# A nanobody against a phage protein

Target, a phage protein: MKKTLTLLLALFAIGVTSSVRAEDEIKWELDPDTSPAIHVTISPENGTNKLHFTLPKGWSVSFKKKDSSANKSYSPVKINDKSLSEYCKPQHNNGTQGTKNTSPKVITSDSETNHCKLSFIYNDNHGDGGLPITVTVDKPNEGDELTLLYRADDGFFGGFTKLKDSQTLKKEKEKKERQLAEEKQIEEERKHVEQKQLEESMLKQIREEDHKPWHQRLSESIQQDQWWNFKGLFQ

Starting nanobody (both chains numbered sequentially): QVQLQESGGGLVQAGGSLRLSCAASGSTSKIDYMGWYRQAPGKQRELVAVINSRSPYYADSVKGRFTISRDNAKNTVYLQMDSLRPEDTAVYYCNARTWDNPFKRYWGQGTQVTVSS

Backbone model:
Amino acid sequence: MKKTLTLLLALFAIGVTSSVRAEDEIKWELDPDTSPAIHVTISPENGTNKLHFTLPKGWSVSFKKKDSSANKSYSPVKINDKSLSEYCKPQHNNGTQGTKNTSPKVITSDSETNHCKLSFIYNDNHGDGGLPITVTVDKPNEGDELTLLYRADDGFFGGFTKLKDSQTLKKEKEKKERQLAEEKQIEEERKHVEQKQLEESMLKQIREEDHKPWHQRLSESIQQDQWWNFKGLFQ
Amino acid sequence: QVQLQESGGGLVQAGGSLRLSCAASGSTSKIDYMGWYRQAPGKQRELVAVINSRSPYYADSVKGRFTISRDNAKNTVYLQMDSLRPEDTAVYYCNARTWDNPFKRYWGQGTQVTVSS
Repeated sequence: MKKTLTLLLALFAIGVTSSVRAEDEIKWELDPDTSPAIHVTISPENGTNKLHFTLPKGWSVSFKKKDSSANKSYSPVKINDKSLSEYCKPQHNNGTQGTKNTSPKVITSDSETNHCKLSFIYNDNHGDGGLPITVTVDKPNEGDELTLLYRADDGFFGGFTKLKDSQTLKKEKEKKERQLAEEKQIEEERKHVEQKQLEESMLKQIREEDHKPWHQRLSESIQQDQWWNFKGLFQ
Repeated sequence: QVQLQESGGGLVQAGGSLRLSCAASGSTSKIDYMGWYRQAPGKQRELVAVINSRSPYYADSVKGRFTISRDNAKNTVYLQMDSLRPEDTAVYYCNARTWDNPFKRYWGQGTQVTVSS
């Protein structure tokens, strides 16, 4: 019992220290507590991550990033290896008309100030089996979340994919493992206490049986039988 | 087939609270998302909140004031609406989706929420 508690404390210390120090390759990872509507794979790179997914016909995706301050609309650095600014071309250039026929179609929301911000990426009629899309996003800071929000072809919500930074997910996994180990240890201790209480209750019943009027006759009979039984064993 | 039954709507003063419930019945084992939409008169139906098995998503207009939760054993989703404003007045619709047919939507009949100033 006490050795088990000492072992548990040592595991907690090792797990916490290890988690905090392994951060030189922080990256986006799929949150295991989410059931993503569209499968997203992640390729880490220097300073960025690439997200790969296939957008069904008529679907769109937008991005929200949560940092320490707020959960705001987020613009990827690149979409299919083109910088976002290449999609925010003036109306008299071929960029806007080109995006109508090229996939993906990229809709921006801030043309008045020349600040290029993504509203959504849309597959407006591309290809059997959907449209493969690669976006390049900045790597996370610890505690950041990135959410891909989908709209289905009927205009309603199509689901989401949530990503968290690798350090937070590692800490959450280690915390869950420590909590599970602690719960298992507490349950084993509870079972041990229950067994001791049962044993004490049985012993109490045995002592009460010894005080009954017939118990002295039984006790004397058992002593004589034990004595004769010992004699029989040496035969 | 999935059937949805909403309850908990009503009239409440601004700043007050309501709790909506939506119970799913029928072929519920395949439900991957449940959530709430709302529709004010003359407006399009808009997403309020959605939840998969445990992870919620909220529209910006309700974040911090509304909480969605799900009781998987009862196949029921709840929307706790706090700090209600008159602009929250709408018919609230429960919605569900199954993973085997993500293009089909199951809707409840709607429940009226009215927030008086």

All structures and changes in binding described here were predicted by computation, not measured.

## 1. R54K and F103Y

With R54K and F103Y, predicted affinity was lower than for the starting nanobody, which remained the incumbent. In the binder, R54 of CDR2 had only grazed target D33, while F103 of CDR3 lay against target W59 and D153. Tyrosine's added hydroxyl may have suited that site poorly, but the variant could not be placed reliably enough to tell.

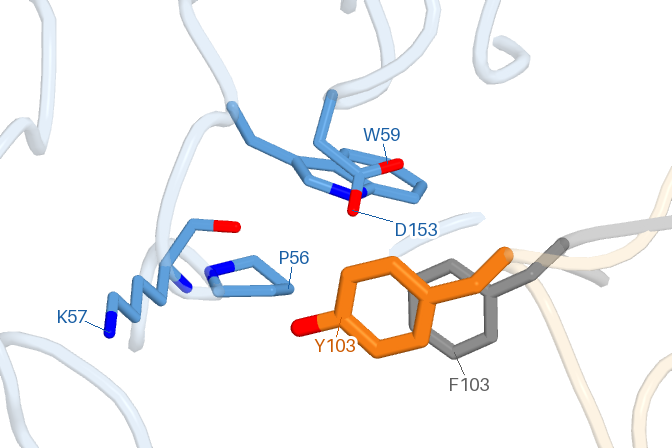
F103Y near target W59 and D153, with the old side chain gray, the new one orange and target residues blue. Throughout, dashed lines are the polar contacts of just the one model drawn; the discussion ignores those that don't recur across predictions.

## 2. N52Y and F103I

The design carrying N52Y and F103I came out behind in the prediction and was dropped. Binder N52, in CDR2, had rested against target F160. A bulky ring there might have crowded the interface, and a branched isoleucine at 103 might have fitted target W59 less well. No dependable model of the complex emerged.

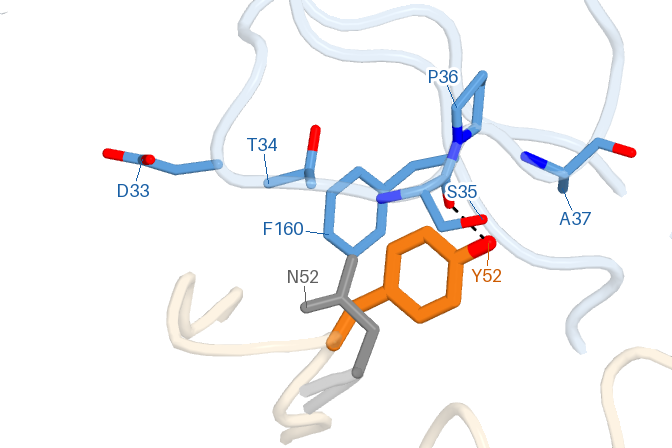
N52Y beside target S35, P36 and F160.

## 3. S55N and Y57Q

Together, S55N and Y57Q were predicted to be harmful, so the incumbent stayed. Both original CDR2 residues touched target F160, and binder Y57 also covered target L149. Trading an aromatic ring for a flexible amide plausibly weakened this hydrophobic contact, although the new binding geometry was uncertain.

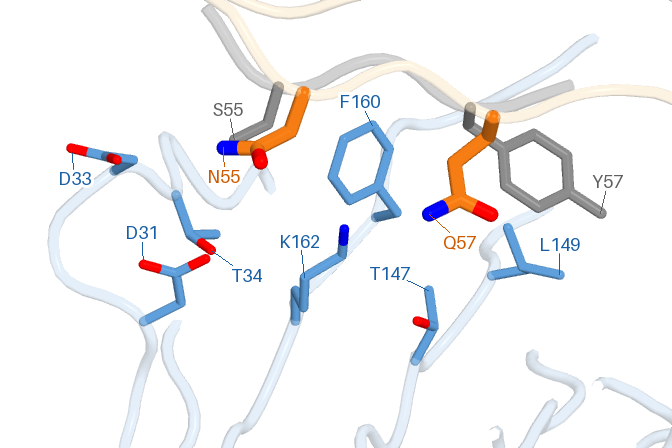
S55N and Y57Q near target L149, F160 and K162.

## 4. Y33D, V50S and R54I

Predicted affinity was far lower with Y33D, V50S and R54I, and none was kept. Binder Y33, in CDR1, had hydrogen-bonded to the backbone of target S35 and F160 and contacted A37, G159 and F160. Binder V50 had met target F157, while R54 made little contact. No reliable pose was found, but putting a charge and a small polar group beside the target's phenylalanines was a likely cost.

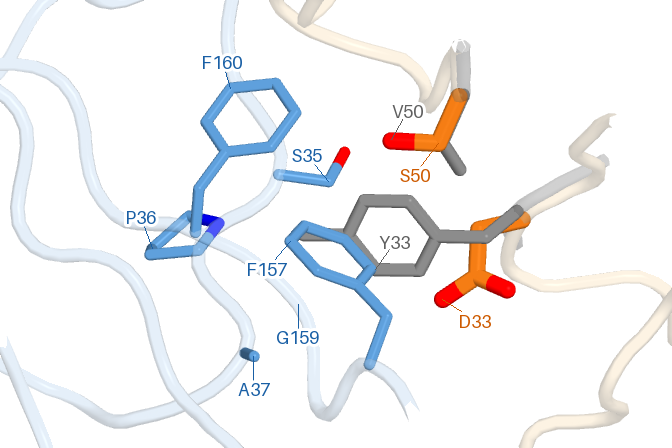
Y33D and V50S, overlaid on the earlier design's pose, near target F157, G159 and F160.

## 5. R54Y and R97V

R54Y with R97V came out ahead in the prediction and became the incumbent. Binder Y54 settled against target D33, which the arginine had only brushed. In CDR3, V97 gave up the arginine's hydrogen bond to the backbone of target G158 and made no lasting contact. Meanwhile, binder W99 gained target A37, and binder F103 gained target A152. A better-seated CDR3 may have outweighed the lost bond, though neither change could be credited alone.

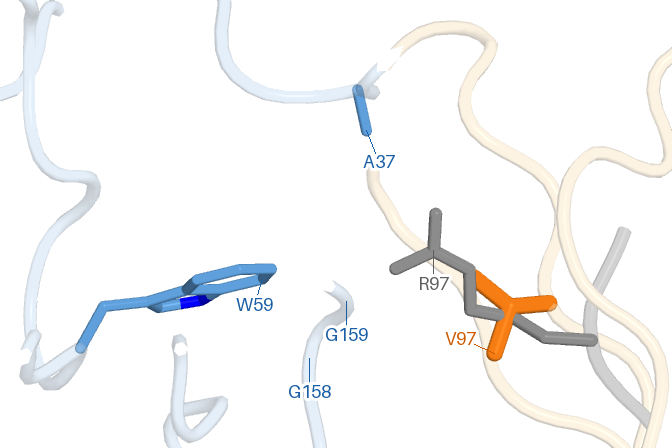
R97V near target A37, G158 and G159.

## 6. Y33L and W99Y

Predicted affinity was higher with Y33L and W99Y, and both were carried forward. Binder L33 only skimmed target F157, G159 and F160, giving up the tyrosine's hydrogen bond to the F160 backbone. In CDR3, W99 had lain against target A37, I38 and W59. Y99 kept A37 and reached target G158, touching it and hydrogen-bonding to its backbone. Glycine leaves the main chain accessible, and using it again may have compensated for the contacts lost.

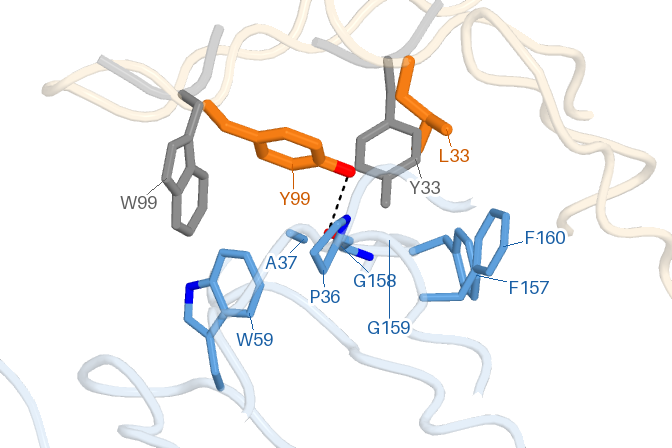
Y33L and W99Y near target A37, G158 and F160.

## 7. F103V and R105Y

The combination of F103V and R105Y fell far behind the incumbent in the prediction and was discarded. Binder R105, in CDR3, had formed a salt bridge with target D154, lain against F156 and hydrogen-bonded to the F157 backbone. Tyrosine could not supply that charge, and valine at 103 was probably too short to span target W59 and A152. The variant had no trustworthy pose to confirm either explanation.

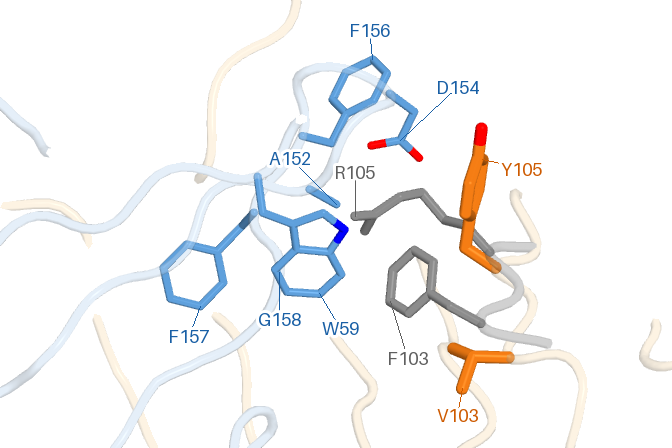
R105Y and F103V, overlaid on the earlier design's pose, near target W59, D154 and F156.

## 8. S55D and R105G

S55D and R105G were predicted to be very harmful, leaving the incumbent in place. Glycine removed the whole side chain that had engaged target D154 and F156. Aspartate at binder position 55 brought a charge to a site adjoining the ring of target F160. Either could have contributed, and the complex could not be modelled with confidence.

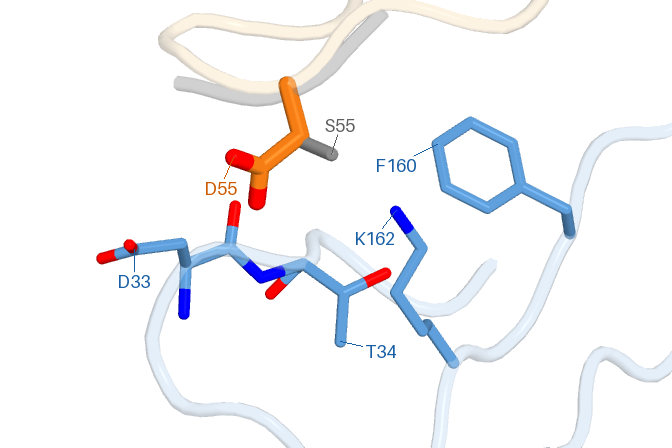
S55D, overlaid on the earlier design's pose, near target D33, F160 and K162.

## 9. T28I, L33S and Y54K

Taken together, T28I, L33S and Y54K were predicted to be harmless but no help, and were not adopted. Binder position 28, in CDR1, made no steady contact before or after, and S33 lost the leucine's faint ones. Binder K54 lay against target D33, which Y54 had only grazed in the incumbent. Binder Y99 gained target P36 but lost its bond to G158. The changed positions seemed tolerant, unless gains and losses had cancelled.

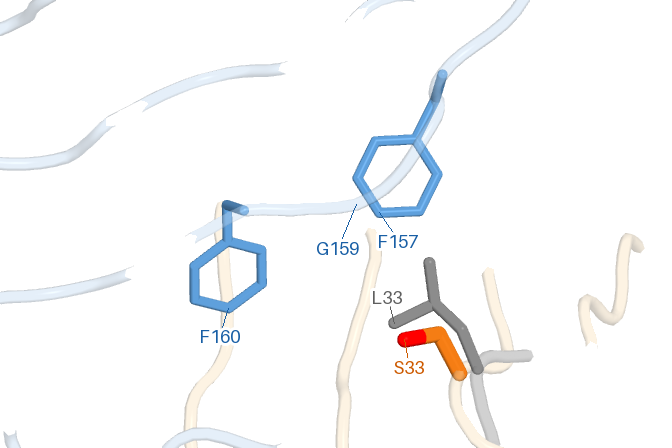
L33S near target F157, G159 and F160.

## 10. L33I and F103A

With L33I and F103A, predicted affinity was much lower, and the incumbent was retained. Binder I33 actually sat more firmly against target G159 and F160 than leucine had. However, A103 touched only target W59, losing A152, and binder Y99 lost both its contact and its hydrogen bond with target G158. Shrinking residue 103 may have unsettled CDR3, although isoleucine could also have displaced Y99.

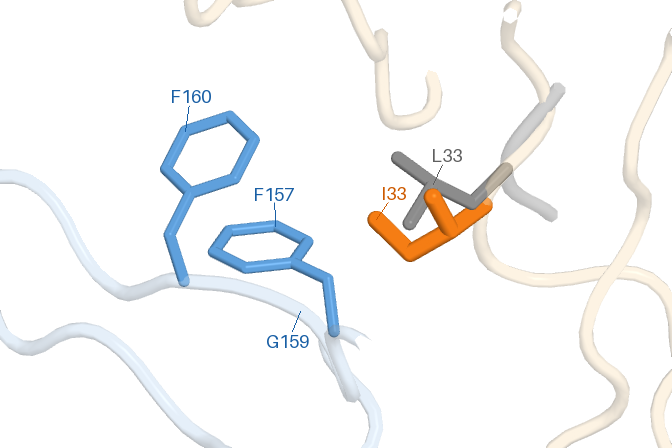
L33I beside target F157, G159 and F160.

## 11. V50L and Y57T

A design with V50L and Y57T came out far behind in the prediction and went no further. In the incumbent, binder V50 and Y57 both lay against target F157 and F160, with Y57 extending to L149. Threonine offered much less surface to this hydrophobic patch, and leucine may have overfilled the valine's place. These remained inferences, since the pose was uncertain.

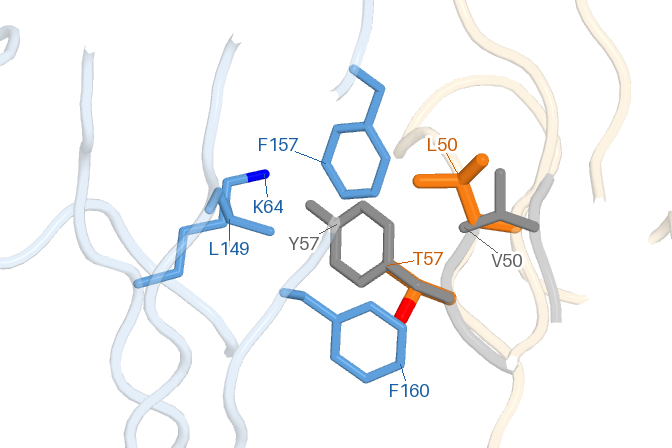
Y57T and V50L, overlaid on the earlier design's pose, near target L149, F157 and F160.

## 12. N52Q, P56D and F103M

N52Q, P56D and F103M were jointly predicted to be helpful, and this design became the incumbent. Binder N52 had only brushed target D33, T34, S35 and F160. Glutamine, longer by a methylene, hydrogen-bonded to the backbone of S35 and F160 and lay against F160. Binder D56, like the proline, scarcely met target F160 and K162. Binder M103 preserved the contacts with target W59 and A152, as suits a long, flexible, nonpolar side chain.

Elsewhere in CDR2, S53 gained contact with target S35, Y54 formed a backbone-to-backbone hydrogen bond with target D33, and S55 hydrogen-bonded to target K162. A closer fit of the whole loop was the likeliest explanation, though no change was tested alone.

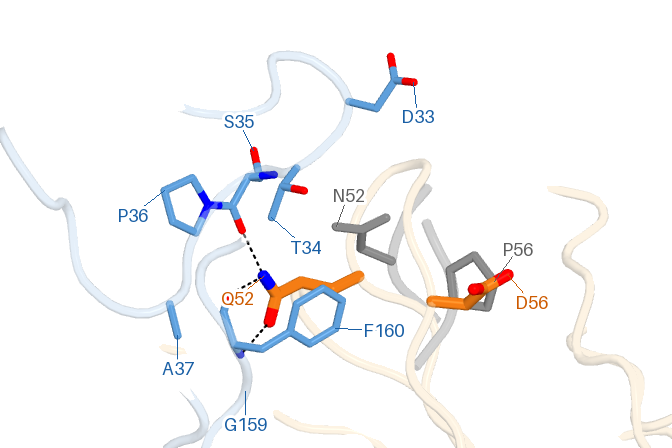
N52Q and P56D near target D33, S35 and F160.

## 13. D56V and R105Q

Predicted affinity was far lower after D56V and R105Q, so neither was retained. Binder D56 had made only marginal contact with target F160 and K162. Glutamine at 105 could still donate hydrogen bonds but lacked the charge to pair with target D154. That loss seemed the more probable cause, but no reliable pose was obtained.

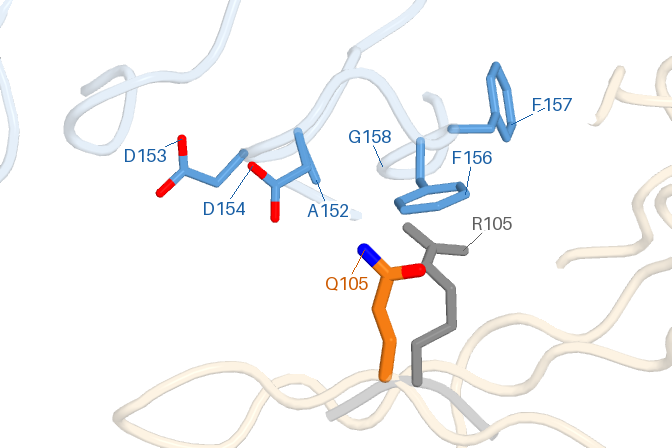
R105Q near target D154, F156 and F157.

## 14. Y57H and Y99L

Y57H with Y99L was predicted to be strongly harmful, and the incumbent stood. Binder H57 kept target L149 and F160 and added F157, but lost the tyrosine's hydrogen bond to target K64. Binder L99 made no steady contact, forfeiting target A37 and G158. Binder Y54 also lost its side-on contact with target D33, and M103 lost target A152. Both sites appeared to benefit from tyrosine's combination of a ring and a far-reaching hydroxyl.

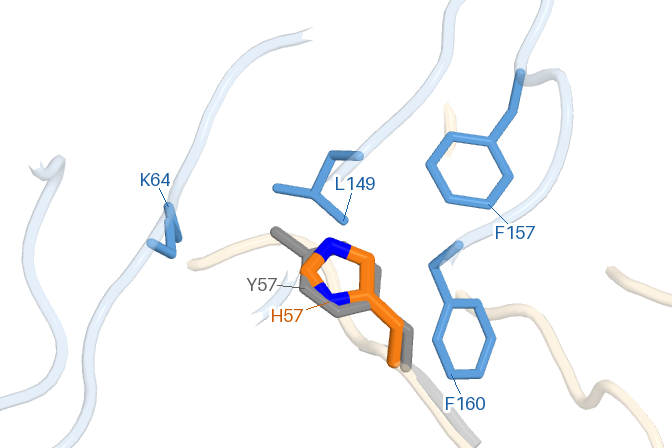
Y57H near target K64, L149, F157 and F160.

## 15. Q52K and S53D

The pair Q52K and S53D came out behind in the prediction and was set aside. Binder K52 touched target S35, P36 and F160 but lacked the glutamine's backbone hydrogen bonds. Binder S53 had bonded to the backbone of target D33 and contacted T34 and S35, whereas D53 touched T34 and bonded to the S35 backbone. Neutral groups that can both donate and accept hydrogen bonds seemed better matched to this exposed main chain.

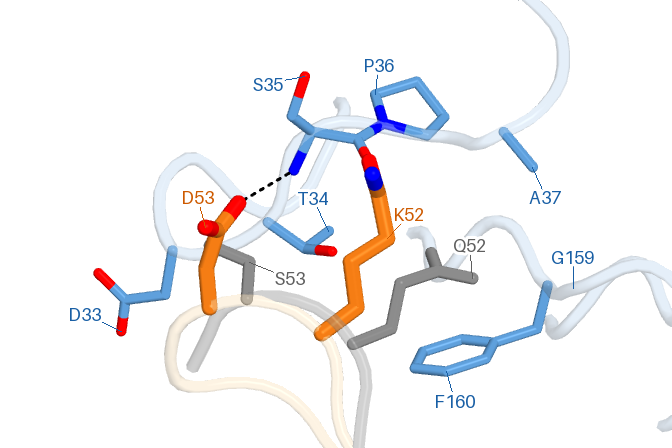
Q52K and S53D near target D33, T34, S35 and F160.

## 16. Y99G and R105N

With Y99G and R105N, the design trailed far behind in the prediction and was rejected. Glycine removed the binder ring that had met target A37 and G158, while asparagine was too short and uncharged to reproduce the arginine's salt bridge with target D154. CDR3 had probably lost much of its hold, and its position on the target was left uncertain.

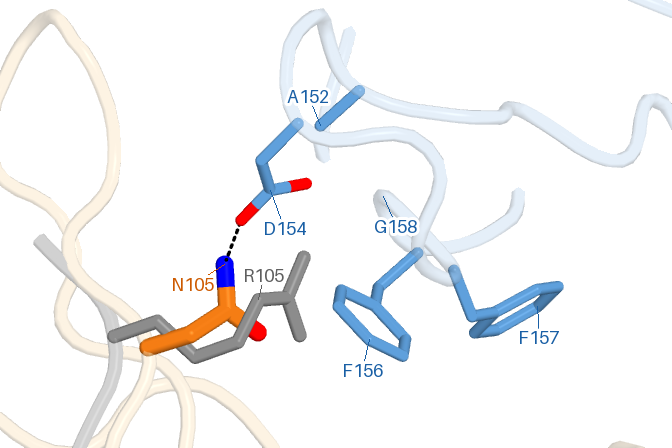
R105N near target D154, F156 and F157.

## 17. S53R, S55N and R105W

Predicted affinity was much lower with S53R, S55N and R105W, and the incumbent was unchanged. The binder's serines had fitted closely, S53 against target T34 and S35, and S55 against T34 and F160 with a bond to K162. Larger residues may have crowded them out of register, while tryptophan at 105 could not form the salt bridge. No dependable pose was available to separate these effects.

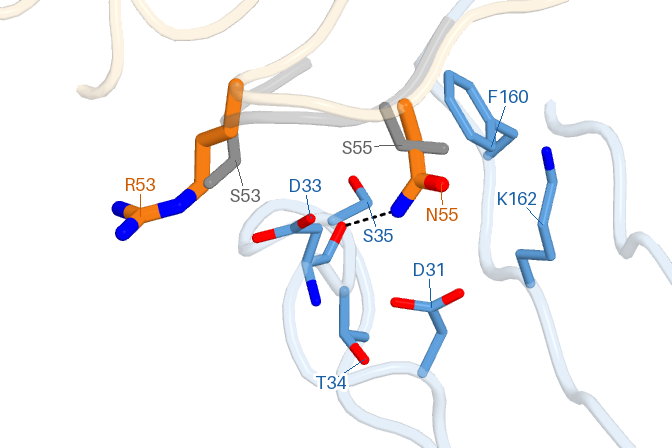
S55N and S53R near target D33, T34, S35 and K162.

## What the predictions favored

Design 12 was the best overall, far ahead of the start in predicted affinity and with a confidently modelled interface. It carried Y33L, N52Q, R54Y, P56D, R97V, W99Y and F103M.

Final sequence: QVQLQESGGGLVQAGGSLRLSCAASGSTSKIDLMGWYRQAPGKQRELVAVIQSYSDYYADSVKGRFTISRDNAKNTVYLQMDSLRPEDTAVYYCNAVTYDNPMKRYWGQGTQVTVSS

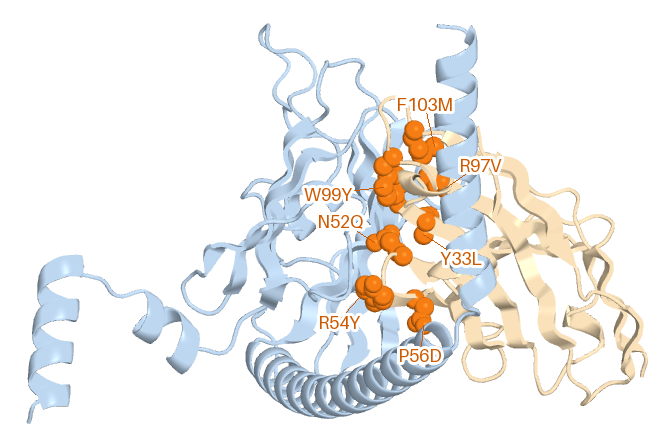
The final complex, with the target pale blue, the binder pale orange and side chains that differ from the start as orange spheres.

The predictions favored nonpolar cover for target F156, F157 and F160. Binder framework residues Y37 and W107 met F156, L47 and V50 met F157, and V50 and Y57 met F160. Tyrosine suited binder position 57, where it also reached target L149 and K64. At binder position 103, methionine or phenylalanine spanned target W59 and A152.

They also favored hydrogen bonds to the target's main chain: from binder Q52 to S35 and F160, S53 and Y54 to D33, Y99 to G158, and Y37 and R105 to F157. Small serines suited binder positions 53 and 55. Charges were paired in salt bridges, binder R105 with target D154 and binder D60 with target K64. Binder positions 28, 33 and 54 appeared more forgiving.

Because changes always came in groups, the cautions rest on recurring patterns. The predictions argued against replacing binder R105, which accompanied a large loss every time, and against giving up the tyrosines at 57 and 99. They likewise disfavored short or β-branched residues at 103, departures from valine at 50, and added bulk or charge at 53 and 55.